The starting design is a 94-residue minibinder that lays helices 1 and 4 across strands and loops of the Helicobacter ATP synthase epsilon chain. Nothing here is measured in a lab: structures and outcomes are both computed predictions.

Target: MENLTLSIVTPYGSIYNGEVKYVVIPGSEGEFGVFPGHCNLLSLLKVGVIEFENLEGNKGLVAINWGHAQISDTDVNIIADGAVAIAGNTESEIVAAISDAKTLLKEASDDSALFGMVVSRVESDYKNFIK

Starting design: SKELRKQIEKLLRELLKLVRKYMESEDKEEKKELQKKIIEVIFKIYIKLPESYLKEKEDYYEEIKKNADDEDIFMKYVLQFIKLAVKGDDELNN

In silico complex, binder last:
């Protein structure tokens, strides 16, 4: 079974590039998952969170305001207008990333529940970032 | 240079907005006008990219123009071009 190569970029620069087991993206018609062997698809992405798991089993979260994804059997290429990776080696780095993600999402959406989902997903996976 | 990187970033943001309008549009005439604008902005970025990327990317620019009637292929090359333009960060060390 092949892995996916995930690339997330913005006009400012690269946000993430690596191999992942799967990625979940906020498609315009709803969240959907991409696994190796997915058919070719071009999708518009709405404000939300990209979630992925790398080959070591560590979870990644990237907040975006909007973007596009080009999907194939081995690659997922995401281009976002703005993006914030929710990552860090320390608690203070993760808190700063959450604050930056909040700003991005607030500017992109009136939906206050969306910010709550970002916080909830980080809290459920928090132990994996600090261990 | 940092000035050149800022110019490319600004054009890329303009390009992303055009691409979004193109993907959201259901009007064929509007889509054709947006394609024209997309190609124009891509050309502005293309001439600003460093020479090391021009050899690799000449084919993308021509494929984008060639495939204007096939929306999936057009967008495939447009998105690939954008990815390359973003990853040209090495030129900013000049």
């Amino acid at each position: 079974m092949e892995n996916l190569t995930l690339s997330i970029v913005t006009p400012y620069g690269s946000i993430y590039n690596g191999e992942v087991k799967y990625v979940v993206i906020p498609g315009s018609e709803g969240e959907f998952g991409v696994f190796p062997g997915h058919c070719n698809l071009l999708s518009l992405l709405k404000v939300g969170v990209i979630e992925f798991e790398n080959l070591e089993g560590n979870k990644g979260l990237v907040a975006i305001n909007w973007g596009h994804a080009q999907i194939s059997d081995t690659d997922v290429n995401i281009i976002a207008d703005g993006a914030v990776a929710i990552a860090g080696n320390t608690e203070s780095e993760i808190v700063a990333a959450i604050s930056d993600a909040k700003t991005l999402l607030k500017e992109a959406s009136d939906d206050s529940a969306l910010f709550g989902m970002v916080v909830s997903r980080v809290e459920s996976d928090y132990k994996n970032f600090i261990k | 240079s940092k000035e050149l990187r800022k110019q490319i970033e600004k054009l890329l943001r303009e390009l992303l907005k055009l691409v979004r309008k193109y993907m959201e549009s259901e009007d064929k005439e509007e889509k054709k006008e947006l394609q024209k604008k997309i190609i124009e902005v891509i050309f502005k970025i293309y001439i600003k990219l460093p020479e090391s990327y021009l050899k690799e990317k000449e084919d993308y620019y021509e494929e984008i123009k060639k495939n204007a009637d096939d929306e999936d292929i057009f967008m495939k090359y447009v998105l690939q071009f954008i990815k390359l333009a973003v990853k040209g960060d090495d030129e900013l060390n000049n």

Helix 1 runs from the target's Pro11 and Tyr12, past its Asp81 and Trp66, to its Leu42 and Leu44. Helix 4 runs back over the target's Gln70, Ile79 and Val9. Every mutation is in the binder, and each mutant is built on the running best.

## E9V

Glu9, on helix 1, rests against target Pro11 and Tyr12. Predicted binding after E9V is stronger. Valine keeps both contacts, although binder Arg13 loses a hydrogen bond to the backbone of target Asp81. A nonpolar side chain probably suits these two rings better than a carboxylate does. E9V is carried forward.

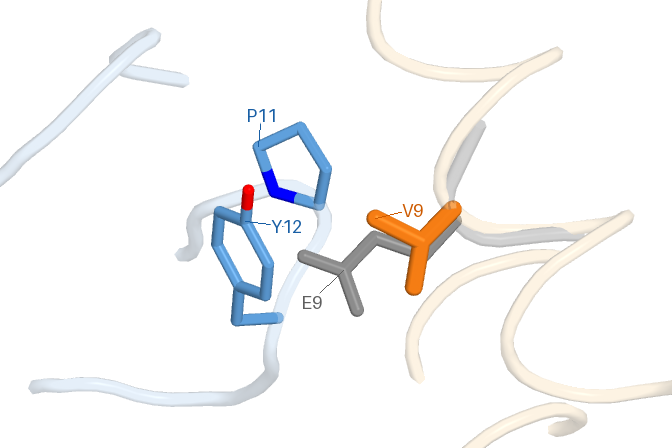
E9V beside target Pro11 and Tyr12, with the old side chain gray, the new one orange and target residues blue. The close-ups each come from a single predicted structure, whose polar contacts are dashed; some don't hold up in repeat predictions, and the text doesn't count them.

## L16W, E24D and D89I

On helix 1, Leu16 touches target Pro11, Trp66 and Ile79, and Glu24 grazes target Leu44. Asp89, on helix 4, grazes target Pro11. Against the running best, this mutant likely loses on binding.

Trp16 adds target Thr10, Ala80 and Asp81, with a hydrogen bond to the Ala80 backbone. Ile89 meets target Tyr12, and Asp24 stays marginal. However, binder Val9 and Lys17 lose target Pro11 and Trp66 respectively, so the bulky indole may be displacing its neighbours.

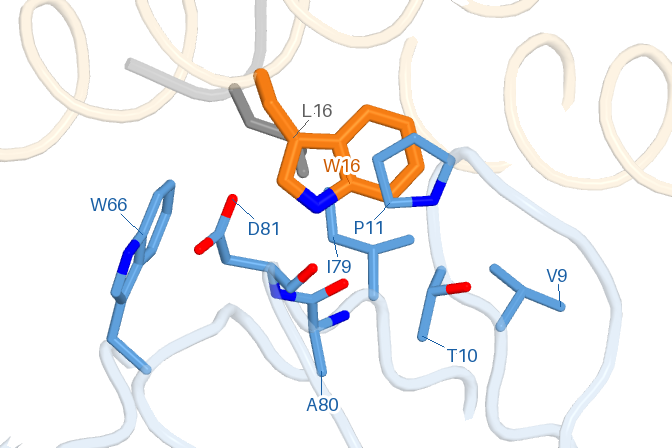
L16W among target Thr10, Pro11, Trp66, Ile79 and Ala80.

## L16N, M23L and D72M

Leu16 again starts against target Pro11, Trp66 and Ile79. Met23, further along helix 1, covers target Leu42, Ser43, Leu44 and His68, while Asp72 on helix 4 has no stable partner. Set against the running best, this mutant is predicted to bind far better.

Met72 lies against target Asn40, Leu41 and Leu42, and its backbone hydrogen-bonds to target Gln70. Binder Glu71 also gains target Leu42. Asn16 keeps only target Trp66, and Leu23 gives up target Ser43. A new hydrophobic anchor for helix 4 is a plausible explanation, though no mutation is tested alone. All three are carried forward.

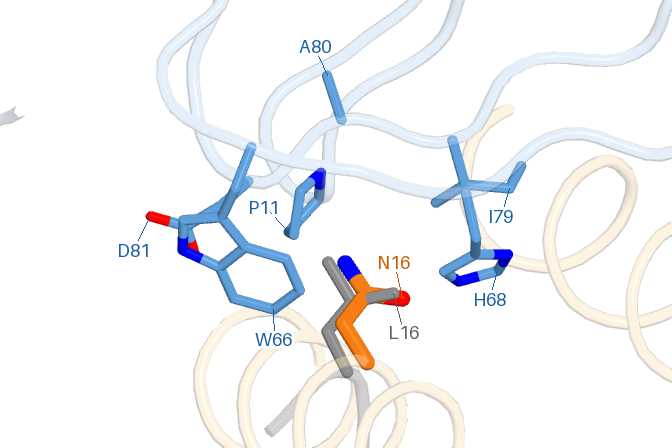
L16N with target Pro11, Trp66, His68 and Ile79.

## N16F, K17R and M72H

Asn16 and Lys17 both touch target Trp66, and Met72 covers target Asn40, Leu41 and Leu42. Modelled in complex, this mutant seems a far weaker binder.

Phe16 trades target Trp66 for Thr10, Pro11, Ile79 and Ala80, and Arg17 only brushes that tryptophan. His72 hydrogen-bonds to target Asn40 and touches target Gln70, but leaves both leucines. Lost hydrophobic cover and extra bulk at position 16 could each contribute.

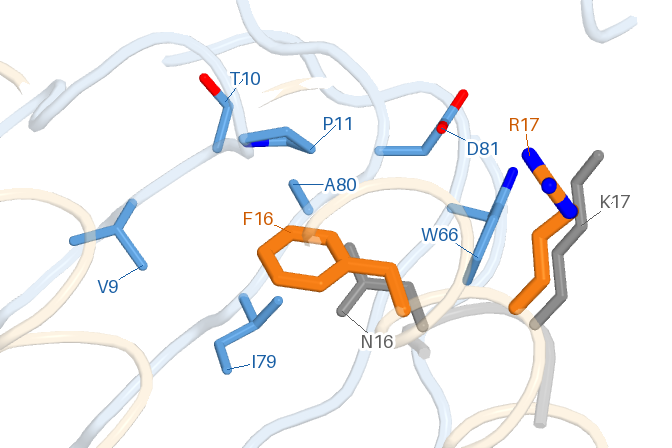
N16F and K17R near target Pro11, Trp66 and Ile79.

## R13N

Arg13, on helix 1, leans on target Pro11 and forms a salt bridge with target Asp81. Binding after R13N is predicted to be far weaker. The binder adopts a different pose, in which Asn13 hydrogen-bonds to target Gln70. A short, neutral amide cannot replace the salt bridge, which suggests that arginine helps hold the helix in position.

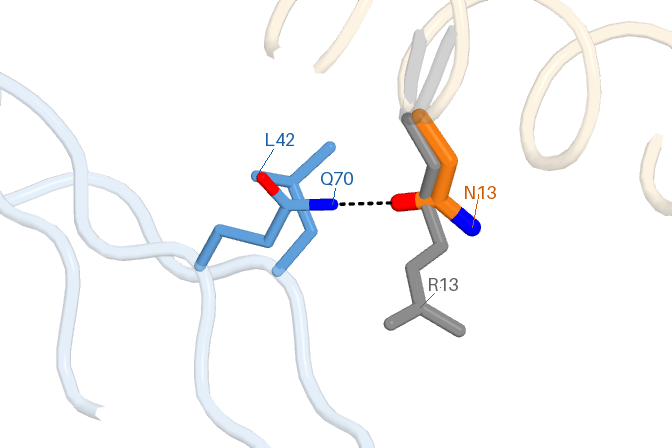
R13N with target Leu42 and Gln70, the old binder laid onto the new pose.

## R20I, K76H and V86Y

Arg20, on helix 1, contacts target Leu44 and Trp66. On helix 4, Lys76 meets target Gln70, and Val86 meets target Val9 and Gly13. This combination likely loses to the running best on binding.

Ile20 adds target Gly67, while His76 almost leaves target Gln70. Tyr86 spreads over target Val9, Thr10 and Pro11, hydrogen-bonding to the Thr10 backbone. Binder Met72 also slips off target Leu41, so helix 4 may be seated less well.

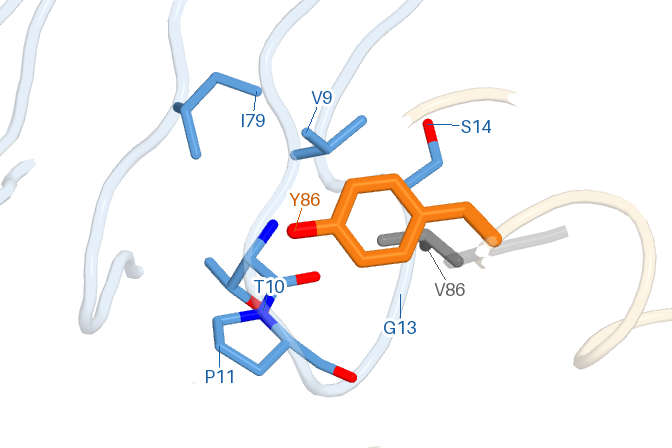
V86Y beside target Val9, Thr10, Pro11 and Gly13.

## R20L

Here Arg20, against target Leu44 and Trp66, changes alone. Compared with the running best, computed binding is about the same. Leu20 keeps only the tryptophan contact, and binder Leu79 loses target Gln70. The positive charge appears dispensable, but a tie leaves the running best unchanged.

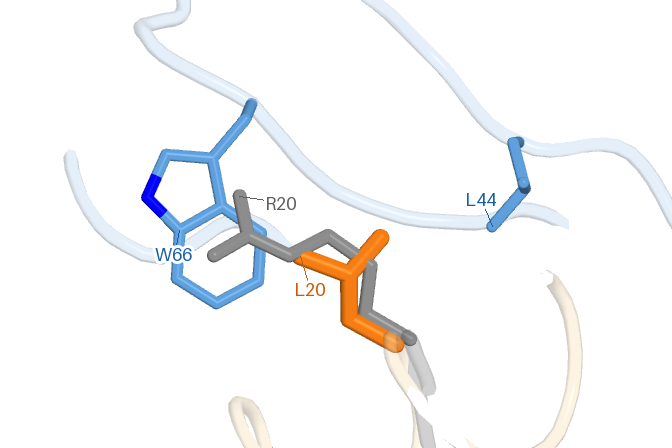
R20L with target Leu44 and Trp66.

## L79T

Leu79, in the middle of the helix 4 contacts, sits against target Gln70 and Ile79. Modelled with the target, L79T is seemingly a stronger binder. Threonine retains both contacts and hydrogen-bonds to target His68. Binder Met75 now touches that histidine, and Lys83 settles against target Asn77. The smaller side chain probably supplies a polar partner while letting its neighbours fit more closely. L79T is carried forward.

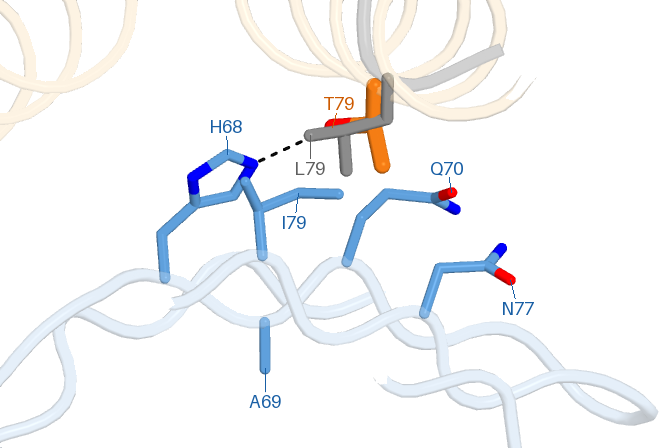
L79T among target His68, Gln70, Asn77 and Ile79.

## L12S

Leu12, on helix 1, touches target Pro11. Expected binding after L12S is essentially unchanged. Serine still reaches the proline. Binder Arg13 loses its hold on target Tyr12, while binder Lys83 and Val86 gain target Val9 and Pro11 respectively, so the shifts may cancel.

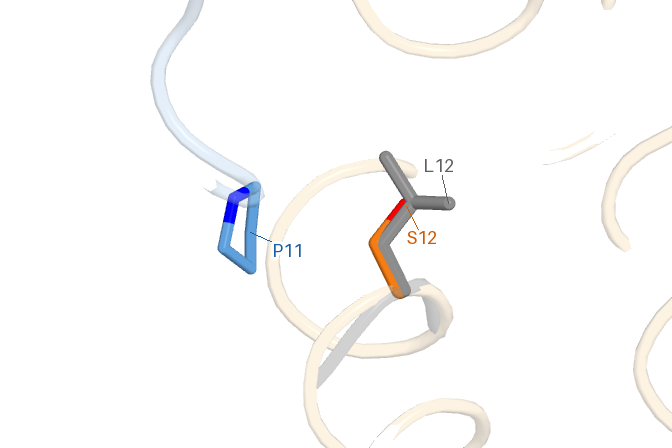
L12S next to target Pro11.

## R20K

In the running best, Arg20 now rests only on target Trp66. R20K likely ties on binding. Lysine keeps the charge and also reaches target Leu44. As with leucine, a stretch of hydrocarbon against the tryptophan seems sufficient.

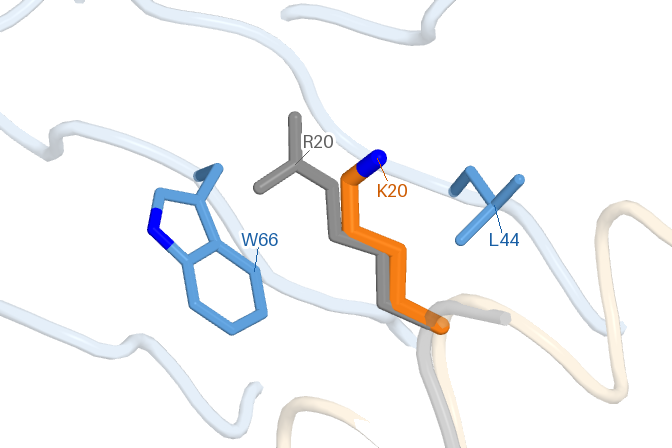
R20K beside target Leu44 and Trp66.

## R5S

Arg5, early in helix 1, hydrogen-bonds to the backbone of target Tyr12. Set against the running best, R5S is indistinguishable in predicted binding. Serine makes no lasting contact. The lost bond may be worth little because water competes for it at the edge of the interface.

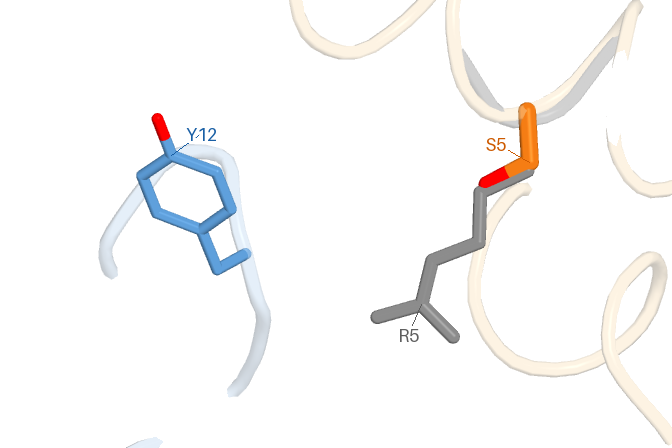
R5S near target Tyr12.

## N16Y, L23A and D90Q

Asn16 touches target Trp66, and Leu23 covers target Leu44 and His68. Asp90, late in helix 4, skims target Tyr12 and Gly13. In the modelled complex, this mutant looks a far weaker binder.

Tyr16 adds target Thr10, Pro11, Ile79, Ala80 and Asp81, and Gln90 meets target Gly13. Binder Arg20 gains hydrogen bonds to the target backbone, yet Ala23 and Val19 both lose target His68. A ring at 16 and a truncation at 23 may together unseat helix 1, despite the added contacts.

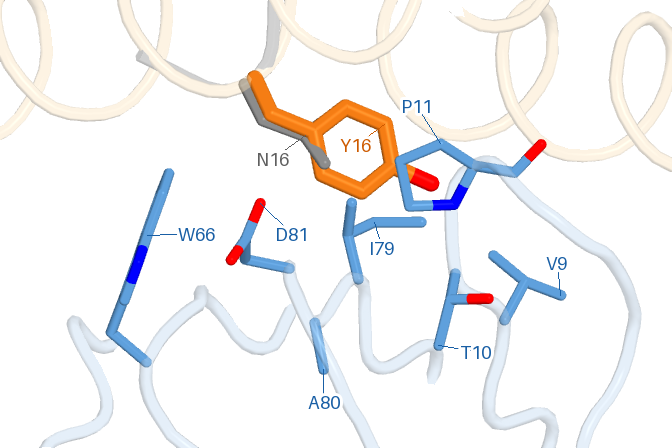
N16Y among target Thr10, Pro11, Trp66, Ile79 and Asp81.

## R13D, V19S and K83F

Arg13 touches target Pro11, hydrogen-bonds to target Tyr12 and pairs with target Asp81. Val19, on the same helix, contacts target His68, and Lys83 on helix 4 hydrogen-bonds to target Asn77. Predicted binding after these mutations is weaker.

Asp13 puts a negative charge near target Asp81, and Ser19 hardly reaches the histidine. Phe83 spreads across target Ser7, Val9, Asn77, Ile78 and Ile79. Replacing a salt bridge with repulsion is a likely cost, consistent with R13N, and the effect of phenylalanine alone remains unknown.

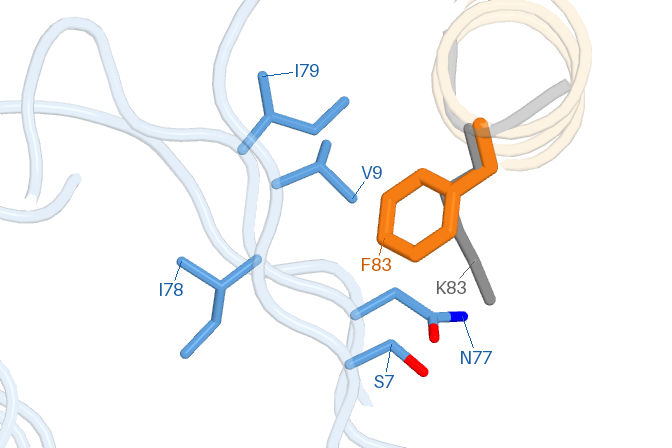
K83F with target Ser7, Val9, Asn77, Ile78 and Ile79.

## R20F, F43N and I47K

Arg20 lies on target Trp66, while Phe43 and Ile47, on helix 2, make no sustained target contact. Against the running best, this mutant likely ties on binding. Phe20 touches target Leu44, Trp66 and Gly67, and the helix 2 positions stay out of the interface. Position 20 again appears tolerant, with no evident reward for extra contact.

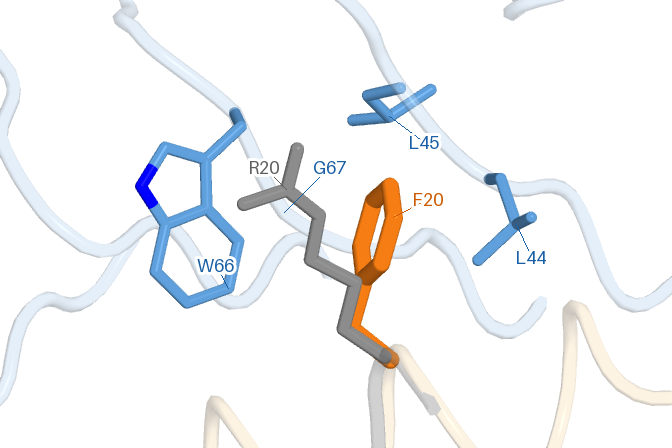
R20F beside target Leu44, Leu45, Trp66 and Gly67.

## V86T

Val86 rests on target Val9 and Gly13. When V86T is set against the running best, computed binding is much the same. Threonine keeps target Val9 and exchanges the glycine for target Pro11. It is close to valine in shape, which may matter more here than polarity.

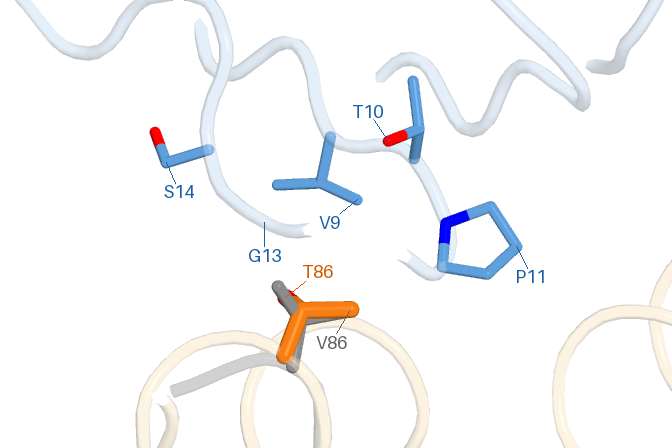
V86T near target Val9, Pro11 and Gly13.

## I82D

Ile82, on helix 4, touches target Ile79. Modelled in complex, I82D seems no different as a binder. Aspartate keeps that contact, and binder Lys83 gains target Val9. A charge beside a hydrophobic residue would usually be costly, and the contacts do not explain this tolerance.

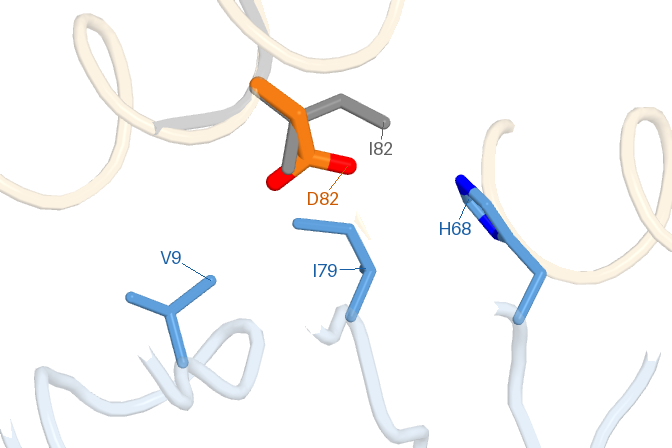
I82D with target Val9, His68 and Ile79.

## What this target wants

The best design in the series carries E9V, L16N, M23L, D72M and L79T. It is predicted to bind far better than the start, with a confidently modelled interface.

Best design: SKELRKQIVKLLRELNKLVRKYLESEDKEEKKELQKKIIEVIFKIYIKLPESYLKEKEDYYEEIKKNADDEMIFMKYVTQFIKLAVKGDDELNN

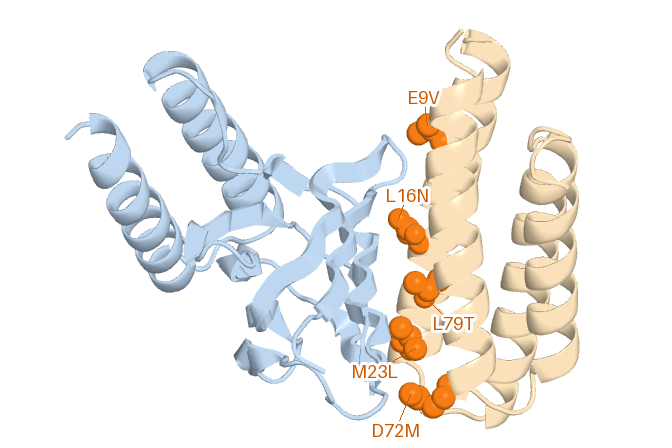
The final complex, with the target pale blue, the binder pale orange and side chains that differ from the start as orange spheres.

Single mutations give the clearest guidance. The predictions favor Arg13 opposite target Asp81, a small hydrophobic residue at 9 against target Pro11 and Tyr12, and threonine at 79 to hydrogen-bond with target His68. With less certainty, because they come from combined mutations, they favor methionine at 72 over target Leu41 and Leu42, a compact asparagine at 16 beside target Trp66, and aliphatic residues at 19 and 23 around target His68.

Binder positions 5, 12, 20 and 82 tolerate the single substitutions tried, and 86 accepts threonine. The predictions argue against removing Arg13, and against aromatic residues at 16, which appear only in losing combinations even though they touch more of the target.